How does a nanobody grip a surface that mixes nonpolar side chains, exposed backbone and acidic groups? That is the problem posed by this site on the lipoate-binding glycine cleavage system H protein of Levilactobacillus. Nonpolar groups gain from being covered, while polar groups need partners to replace the water they lose.

Target sequence: MIDRLETSADALWLTPQAPGIVRLGFADNGRELVGPVKHLTWQTQTGRVNLGDPFLMVEGTKETIVLRFPLAGRIKQINPDLVAHPEWLDTHNDARDWMVDLDDE

Starting nanobody: EVQLVESGGGLVQAGGSLRLFCAASGFTLSSYIMAWLRQAPGKRREWVALILRSGRTFYADSVKDRFTISRDNAKNTVSLQMNSLKPEDTAIYFCARSDRDDDMLWGQGTQVTVSS

The two are predicted to dock like this:
């Protein structure tokens, strides 16, 4: 089992998913900051993105933050079930807690 | 045959430097996300550094500003420059290529031992 690579400044973890694809998810320091997650709002769901573009607003019991892309690329897919299940971001379930797959073109 | 072969490991004093090399054969390295990972005795394998197809890099917090991943597409190699080494950096270091379905192609690893 391999621990995820977390970029604490972005509150994200990154994992290679396929050739050229990196998967992004919510890091533990982000989880600690917002508290239990209550609501999620996608800022960007498709298309090409640049470094720093917002993609997901995370509202927790303690704080609301906006997550931003740590790289430029093209959105390959988002987790389509995440908005309906914001509490999945409180878990470490690999099948559920991912946010976006990004092609680093 | 697709292979990754690591080299450059060894014994080094704390505060010293080493450069690891990873030679790829059977595929074009620039078409993949490449990584260095490490595994210390009794611990899980952990990410050290990534280099994306674009050349963008990411590092574990524990090695940031001390380690540098780089890629030489002409030689089809990836390397890891390790500076200011600490005993905690002692591990087997693996070069890895991203593959389908979040799988990874691994080399056999190269041992780095940092003595105090």
């Amino acid at each position: 089992m391999i621990d995820r690579l977390e970029t604490s400044a972005d509150a994200l973890w990154l994992t290679p998913q396929a050739p050229g694809i990196v998967r992004l998810g919510f890091a533990d320091n982000g989880r600690e900051l917002v508290g239990p997650v209550k609501h999620l709002t996608w800022q960007t769901q498709t298309g090409r993105v640049n470094l720093g573009d917002p993609f997901l607003m995370v509202e927790g019991t303690k704080e609301t933050i906006v997550l931003r892309f740590p790289l430029a690329g093209r959105i390959k897919q988002i987790n389509p079930d995440l908005v309906a299940h914001p509490e999945w971001l409180d878990t470490h379930n690999d099948a559920r807690d991912w946010m976006v797959d990004l092609d680093d073109e | 045959e697709v292979q990754l072969v690591e080299s450059g490991g060894g014994l080094v004093q704390a505060g010293g430097s080493l450069r690891l090399f990873c030679a790829a054969s059977g595929f074009t390295l620039s078409s993949y996300i490449m990584a260095w990972l490490r595994q210390a005795p009794g611990k899980r394998r952990e990410w050290v550094a990534l280099i994306l197809r674009s050349g963008r890099t990411f590092y574990a917090d524990s090695v940031k500003d001390r380690f540098t991943i780089s890629r030489d597409n002409a030689k089809n190699t990836v390397s890891l420059q390790m500076n200011s080494l600490k005993p905690e950096d002692t591990a087997i270091y693996f070069c890895a290529r991203s593959d389908r379905d979040d799988d990874m192609l691994w080399g056999q690893g190269t041992q780095v031992t940092v003595s105090s």

All structures and outcomes here are predictions, with no experiment behind them. Residues are numbered sequentially along each chain, without an antibody numbering scheme. Every mutation is in the nanobody, and each mutant is built on the best design so far and compared with it.

## I33P+R53P

I33 in CDR1 rests against target P16, G20 and I21, while R53 in CDR2 forms salt bridges with target D103 and D104 and a backbone hydrogen bond to D104. What happens when both become proline?

Computed binding falls sharply, and no reliable pose emerges. Proline removes the arginine's charge, lacks a backbone NH and restricts loop shape, any of which could contribute.

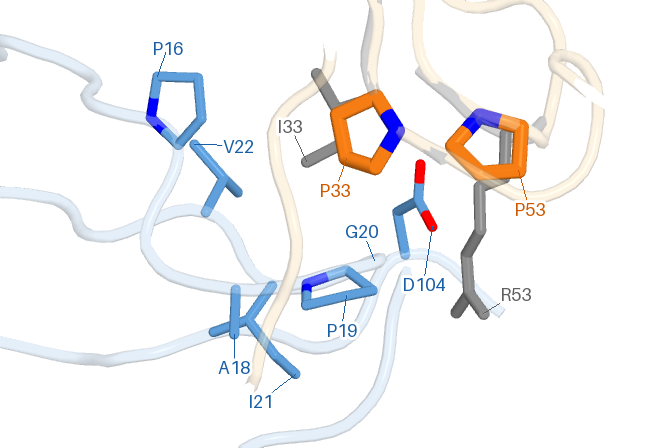
I33P+R53P is overlaid on the earlier pose near target P16, G20 and D104, with old side chains gray, new ones orange and target residues blue. These views use one predicted model apiece and draw its polar contacts as dashes; only those that persist from model to model count as bonds in the text.

## F58L+D102L

F58 in CDR2 covers target L14 and P70, and D102 in CDR3 pairs its backbone with that of target Q17. How does leucine fare at both positions?

The modelled interface deteriorates badly. L58 only grazes its patch, L102 has no stable contact, and binder D101 loses its backbone bond to target Q17. Binder I33 also loses some packing. Both the missing ring and a disturbed CDR3 may be responsible.

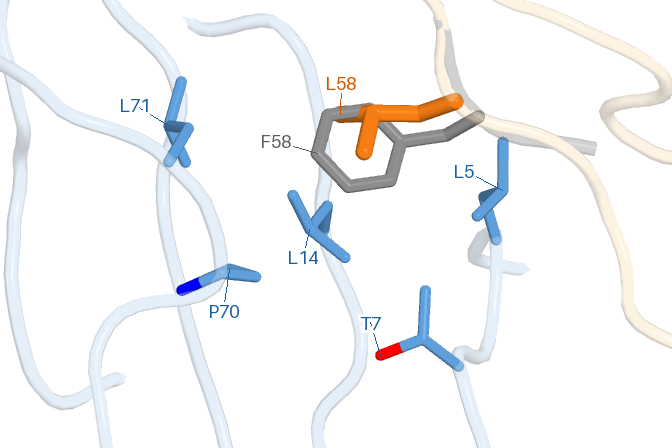
F58L is shown beside target L5, L14 and P70.

## R100D

R100 in CDR3 only brushes target Q17, A18 and P19. What does reversing its charge do?

Computed binding goes up, and R100D is carried forward. D100 makes the same faint contacts, so they do not explain the gain. An effect on the loop's shape or electrostatics is possible.

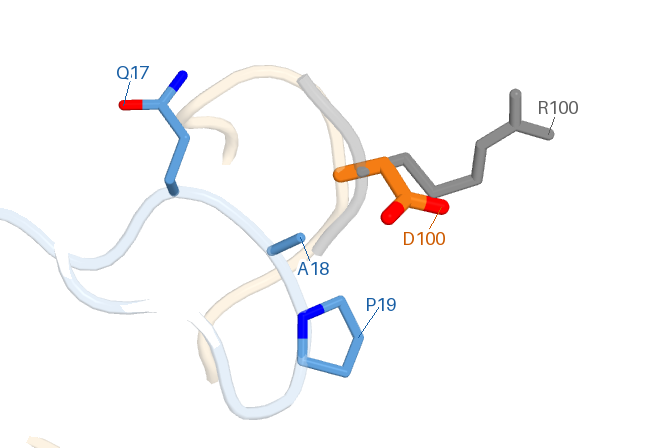
R100D appears near target Q17, A18 and P19.

## L52F+R56N

In CDR2, L52 now lies against target V22 and D104, and R56 hydrogen bonds to the backbone of target P70. What follows from a ring at 52 and a short amide at 56?

Computed binding holds about level, and neither mutation is kept. F52 adds contact with target L71, while N56 gives up the P70 bond. Binder S98 and D102 gain hydrogen bonds to target A18 and Q17, respectively, so gains and losses may cancel.

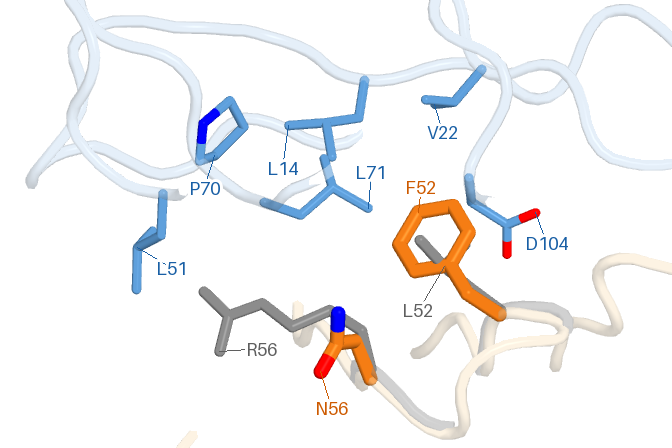
L52F+R56N is shown with target V22, P70, L71 and D104.

## S31D

S31 in CDR1 is only just in contact with target P19. Does an acid here make a difference?

The modelled interface is essentially unchanged, so serine stays. D31 finds no lasting partner, which suggests that this position mostly faces solvent.

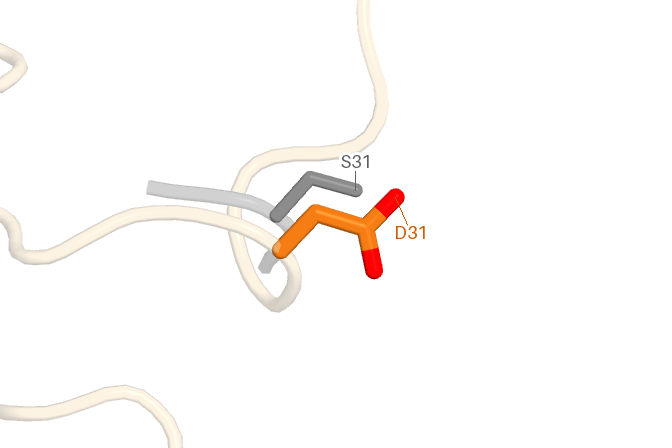
S31D is shown with no target residue close enough to draw.

## R56G+S98Y

R56 bonds to the backbone of target P70, and S98 in CDR3 skims target P16, A18 and P19. What if the first loses its side chain and the second gains a ring?

Computed binding drops steeply. G56 makes no steady contact, and although Y98 presses against target P16, binder D102 loses its backbone bond to target Q17. The ring may displace CDR3, and glycine may loosen CDR2.

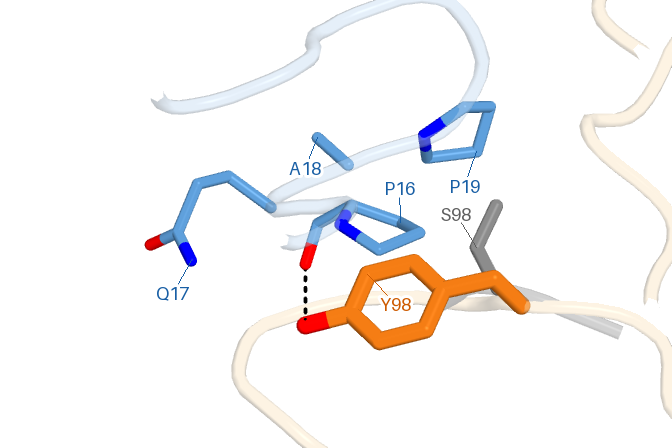
S98Y is drawn beside target P16 through P19.

## R53Y

R53 touches target G20 and pairs its charge with target D103 and D104. How does tyrosine compare?

The modelled interface is far poorer. Y53 keeps the backbone bond to target D104 and lies against D104 and E105, and binder S54 gains a backbone bond to D104. The salt bridges are gone, however, and neutral contacts apparently cannot replace a positive charge beside this acidic cluster.

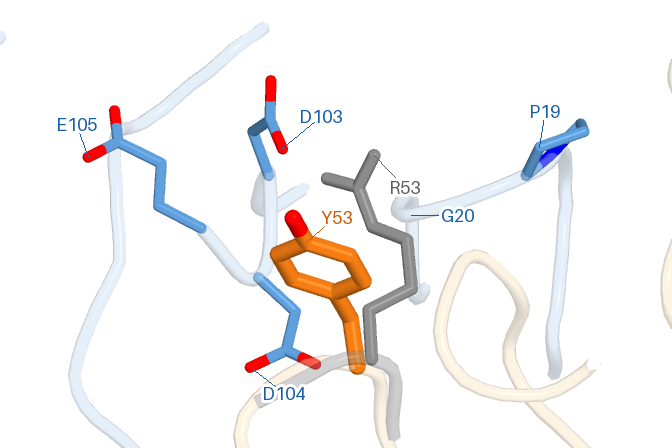
R53Y is shown with target G20, D103, D104 and E105.

## D99E+D101G

In CDR3, D99 lightly touches target Q17, A18 and P19, and D101 pairs backbone to backbone with Q17. What comes of lengthening one acid and removing the other?

There is little change in computed binding, and the pair is set aside. E99 stays peripheral, and G101 keeps the Q17 bond, as a main-chain interaction need not depend on a side chain.

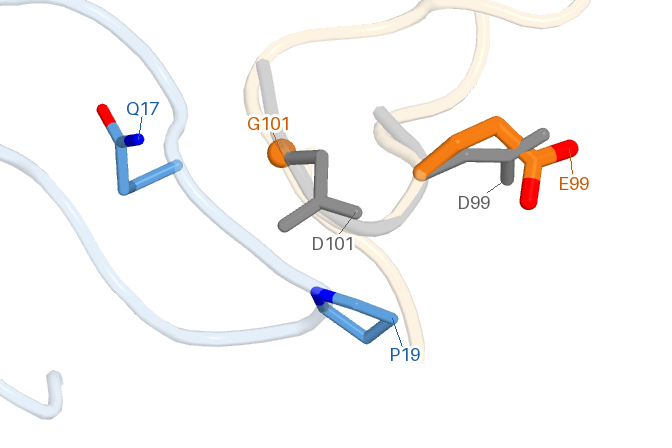
D99E+D101G appears beside target Q17 and P19.

## F58W+D99E

F58 sits on target L14, P70 and L71, while D99 skirts target Q17 through P19. What is the effect of enlarging both?

Computed binding goes down a long way. W58 keeps those contacts and adds target T7, and E99 remains marginal, so the contacts offer no clear explanation. Since D99E is tolerated alongside D101G, an awkward fit of the larger ring is the likelier cause.

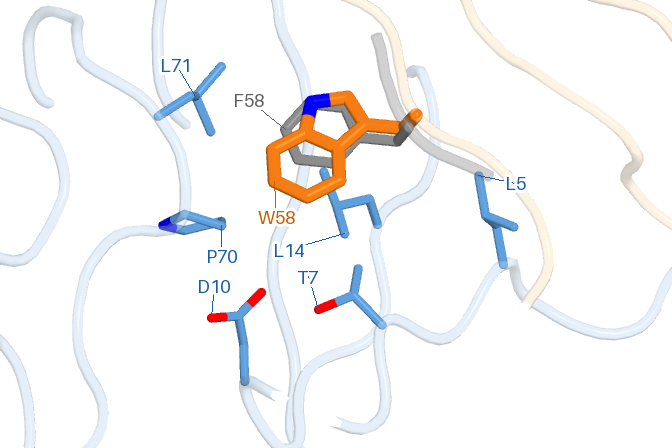
F58W is shown among target T7, L14, P70 and L71.

## I33V+L52K

I33 contacts target P16 and G20, and L52 contacts target V22 and D104. How does the design respond to a shorter branch at 33 and a positive charge at 52?

The modelled interface deteriorates severely, leaving no trustworthy pose. Lysine might suit the target's D104, but burying its charge beside V22 could be costly. Valine may also weaken the CDR1 packing.

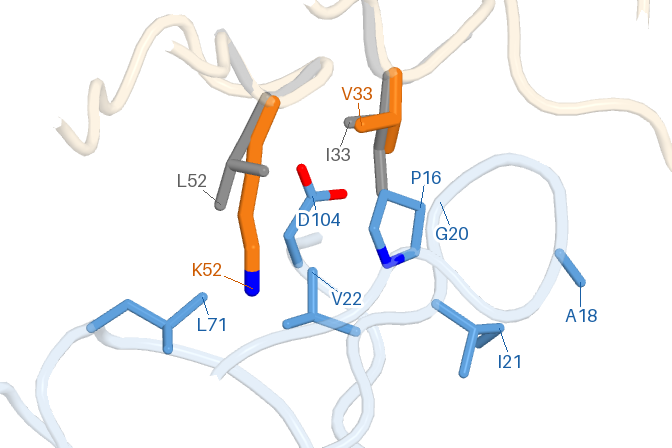
I33V+L52K is overlaid on the earlier pose near target P16, G20, V22 and D104.

## L52R+S54T

L52 leans on target V22 and D104, and nearby S54 just reaches D104. What do arginine and threonine do here?

Computed binding plunges, and the nanobody cannot be placed with confidence. Both mutants with a positive charge at 52 fare badly, whereas the one with phenylalanine holds level. This suggests a preference for nonpolar side chains, although no mutant changes 52 alone.

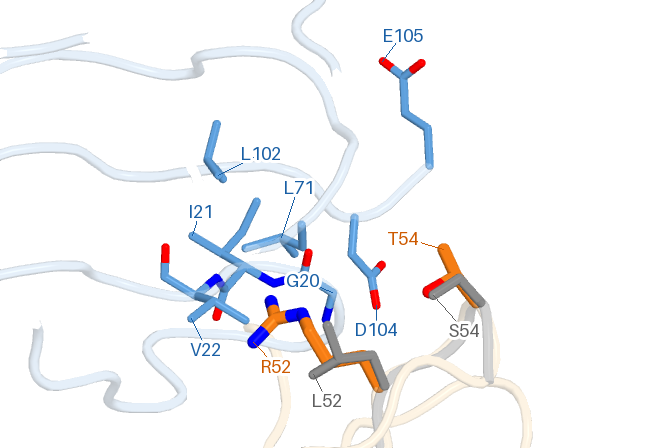
L52R+S54T is overlaid on the earlier pose near target V22, L71 and D104.

## S98I+D99N

S98 and D99 make only glancing contact with the target stretch from P16 to P19. What if 98 becomes nonpolar and 99 neutral?

Computed binding stays about the same, and the pair is not adopted. I98 settles against target P16 and A18, binder I33 gains a backbone bond to target P19, and binder M104 meets target I2. Losing the backbone bond between binder D102 and target Q17 may offset these additions.

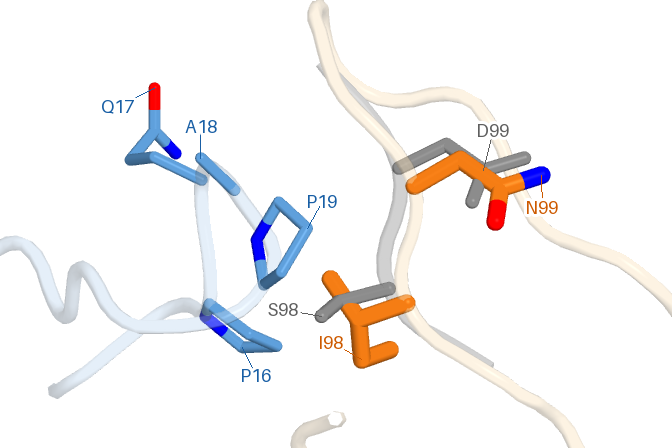
S98I+D99N is shown along target P16 through P19.

## R56N+D99E

R56 bonds to the backbone of target P70, and D99 sits at the fringe of target Q17 through P19. How do these two previously tried mutations behave together?

The modelled interface improves, and both join R100D in the best design so far. N56 merely brushes target L71, E99 remains peripheral, and binder R44 loses contact with target M1. The contacts do not account for the gain, and neither mutation can be credited alone.

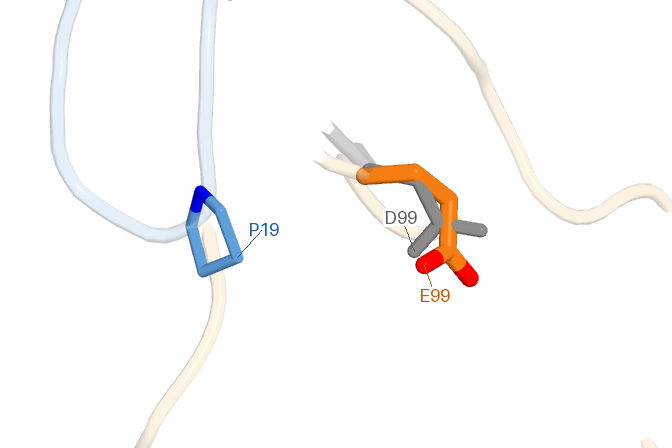
D99E is drawn near target P19.

## S98R

S98 still has only slight contact with target P16, A18 and P19. What does a long, positive side chain do there?

Computed binding goes down. R98 hydrogen bonds to the backbone of target P16 and lies along P16, Q17 and A18, but binder D102 loses its hold on Q17, and binder R53 its packing against target E105. The same Q17 backbone bond disappears in the tyrosine and isoleucine mutants, suggesting that bulk at 98 can shift CDR3.

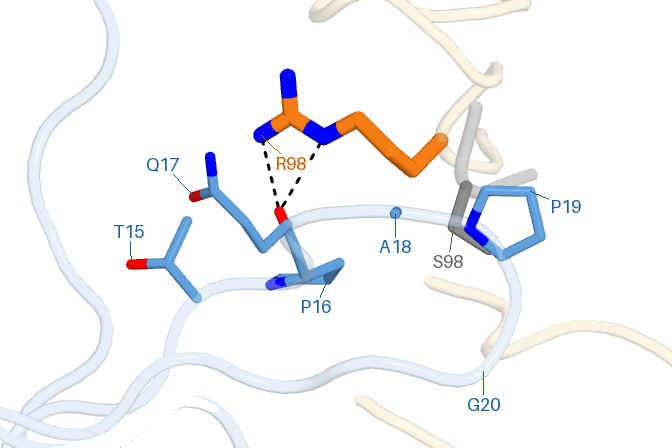
S98R appears with target P16, Q17 and A18.

## L50V+D101E

L50 in CDR2 rests on target L5 and P16, and D101 shares a backbone bond with target Q17. What results from shortening the first and lengthening the second?

The modelled interface deteriorates. V50 retains target P16 but no longer reaches L5, and E101 loses the Q17 bond, although binder R44 regains target M1. Either loss could explain the decline.

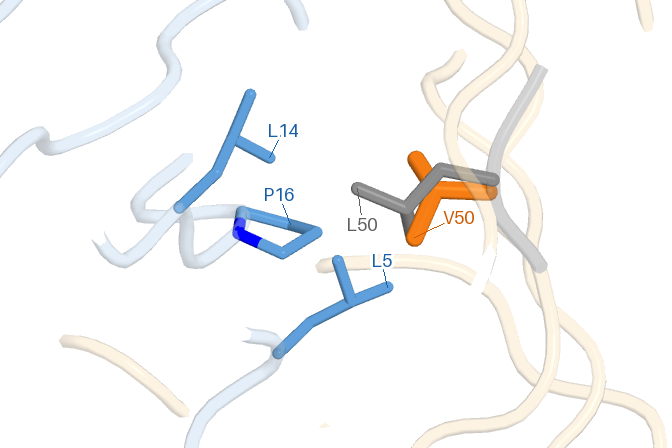
L50V is shown with target L5, L14 and P16.

## D102G+M104L

Binder D102 lies against target Q17 and bonds to its backbone, while binder M104, also in CDR3, grazes target P16. How do glycine and leucine compare?

Computed binding rises, and both mutations are kept. G102 preserves the backbone bond, L104 lightly touches target I2, and binder R44 regains contact with target M1. Glycine may let the loop pair with less strain, but its effect cannot be separated from that of leucine.

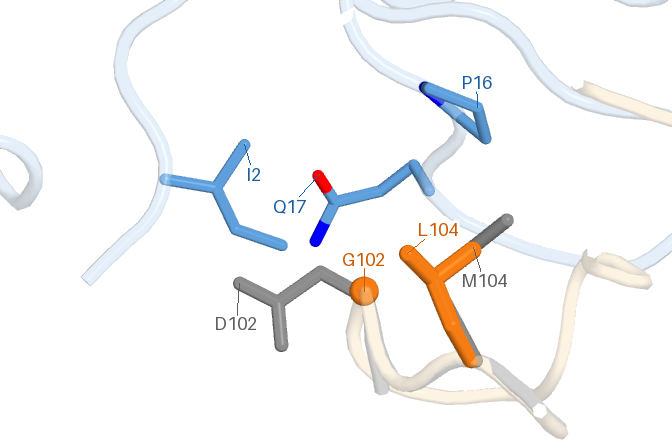
D102G+M104L is drawn with target I2, P16 and Q17.

## L50Y+S98Q

L50 contacts target L5 and P16, and S98 now hydrogen bonds to the backbone of target P19. What happens when both grow?

The result is a large fall in computed binding. Y50 adds packing and a hydrogen bond at target L14, while Q98 trades the P19 bond for contact with target P16 through A18. Binder I33 loses its own P19 backbone bond and its contact with target I21, and binder R53 loses packing against target D104. The extra bulk may push these anchors out of place.

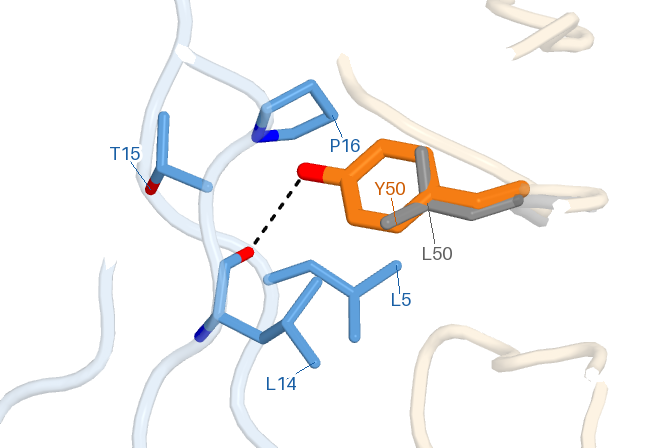
L50Y is shown beside target L5, L14 and P16.

## The final design

The best design overall is R56N+D99E+R100D+D102G+M104L. Its computed binding is far above that of the starting nanobody, and its interface is predicted with confidence.

Final sequence: EVQLVESGGGLVQAGGSLRLFCAASGFTLSSYIMAWLRQAPGKRREWVALILRSGNTFYADSVKDRFTISRDNAKNTVSLQMNSLKPEDTAIYFCARSEDDGDLLWGQGTQVTVSS

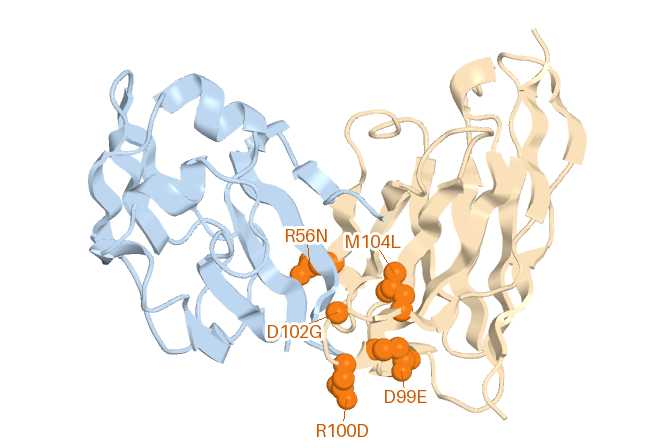
The final complex has the target in pale blue and the nanobody in pale orange, with side chains that differ from the start as orange spheres.

## What this target wants

The predictions favor a nonpolar core of closely matched size: binder I33 against target P16 and G20 through V22, L50 against target L5 and P16, and F58 over target L14, P70 and L71. Binder Y32 covers target P19, and framework residues L37, W47 and W106 surround target I2, though no mutant tests these.

At the target's acidic end, they favor arginine at binder position 53, which forms salt bridges with D103, D104 and E105, and a nonpolar neighbor at 52. In CDR3, they favor a small serine at 98 bonded to the backbone of target P19, aspartate over arginine at 100, and residues at 101 and 102 that preserve backbone pairing with target Q17, as aspartate and glycine can.

The models argue against removing the charge at 53 or placing arginine at 98. Less certainly, because the mutations come in pairs, they disfavor proline at 33 and 53, positive charge at 52, and resizing 50 or 58. Added contacts bring no predicted benefit in these mutants when they cost an existing salt bridge or backbone pairing.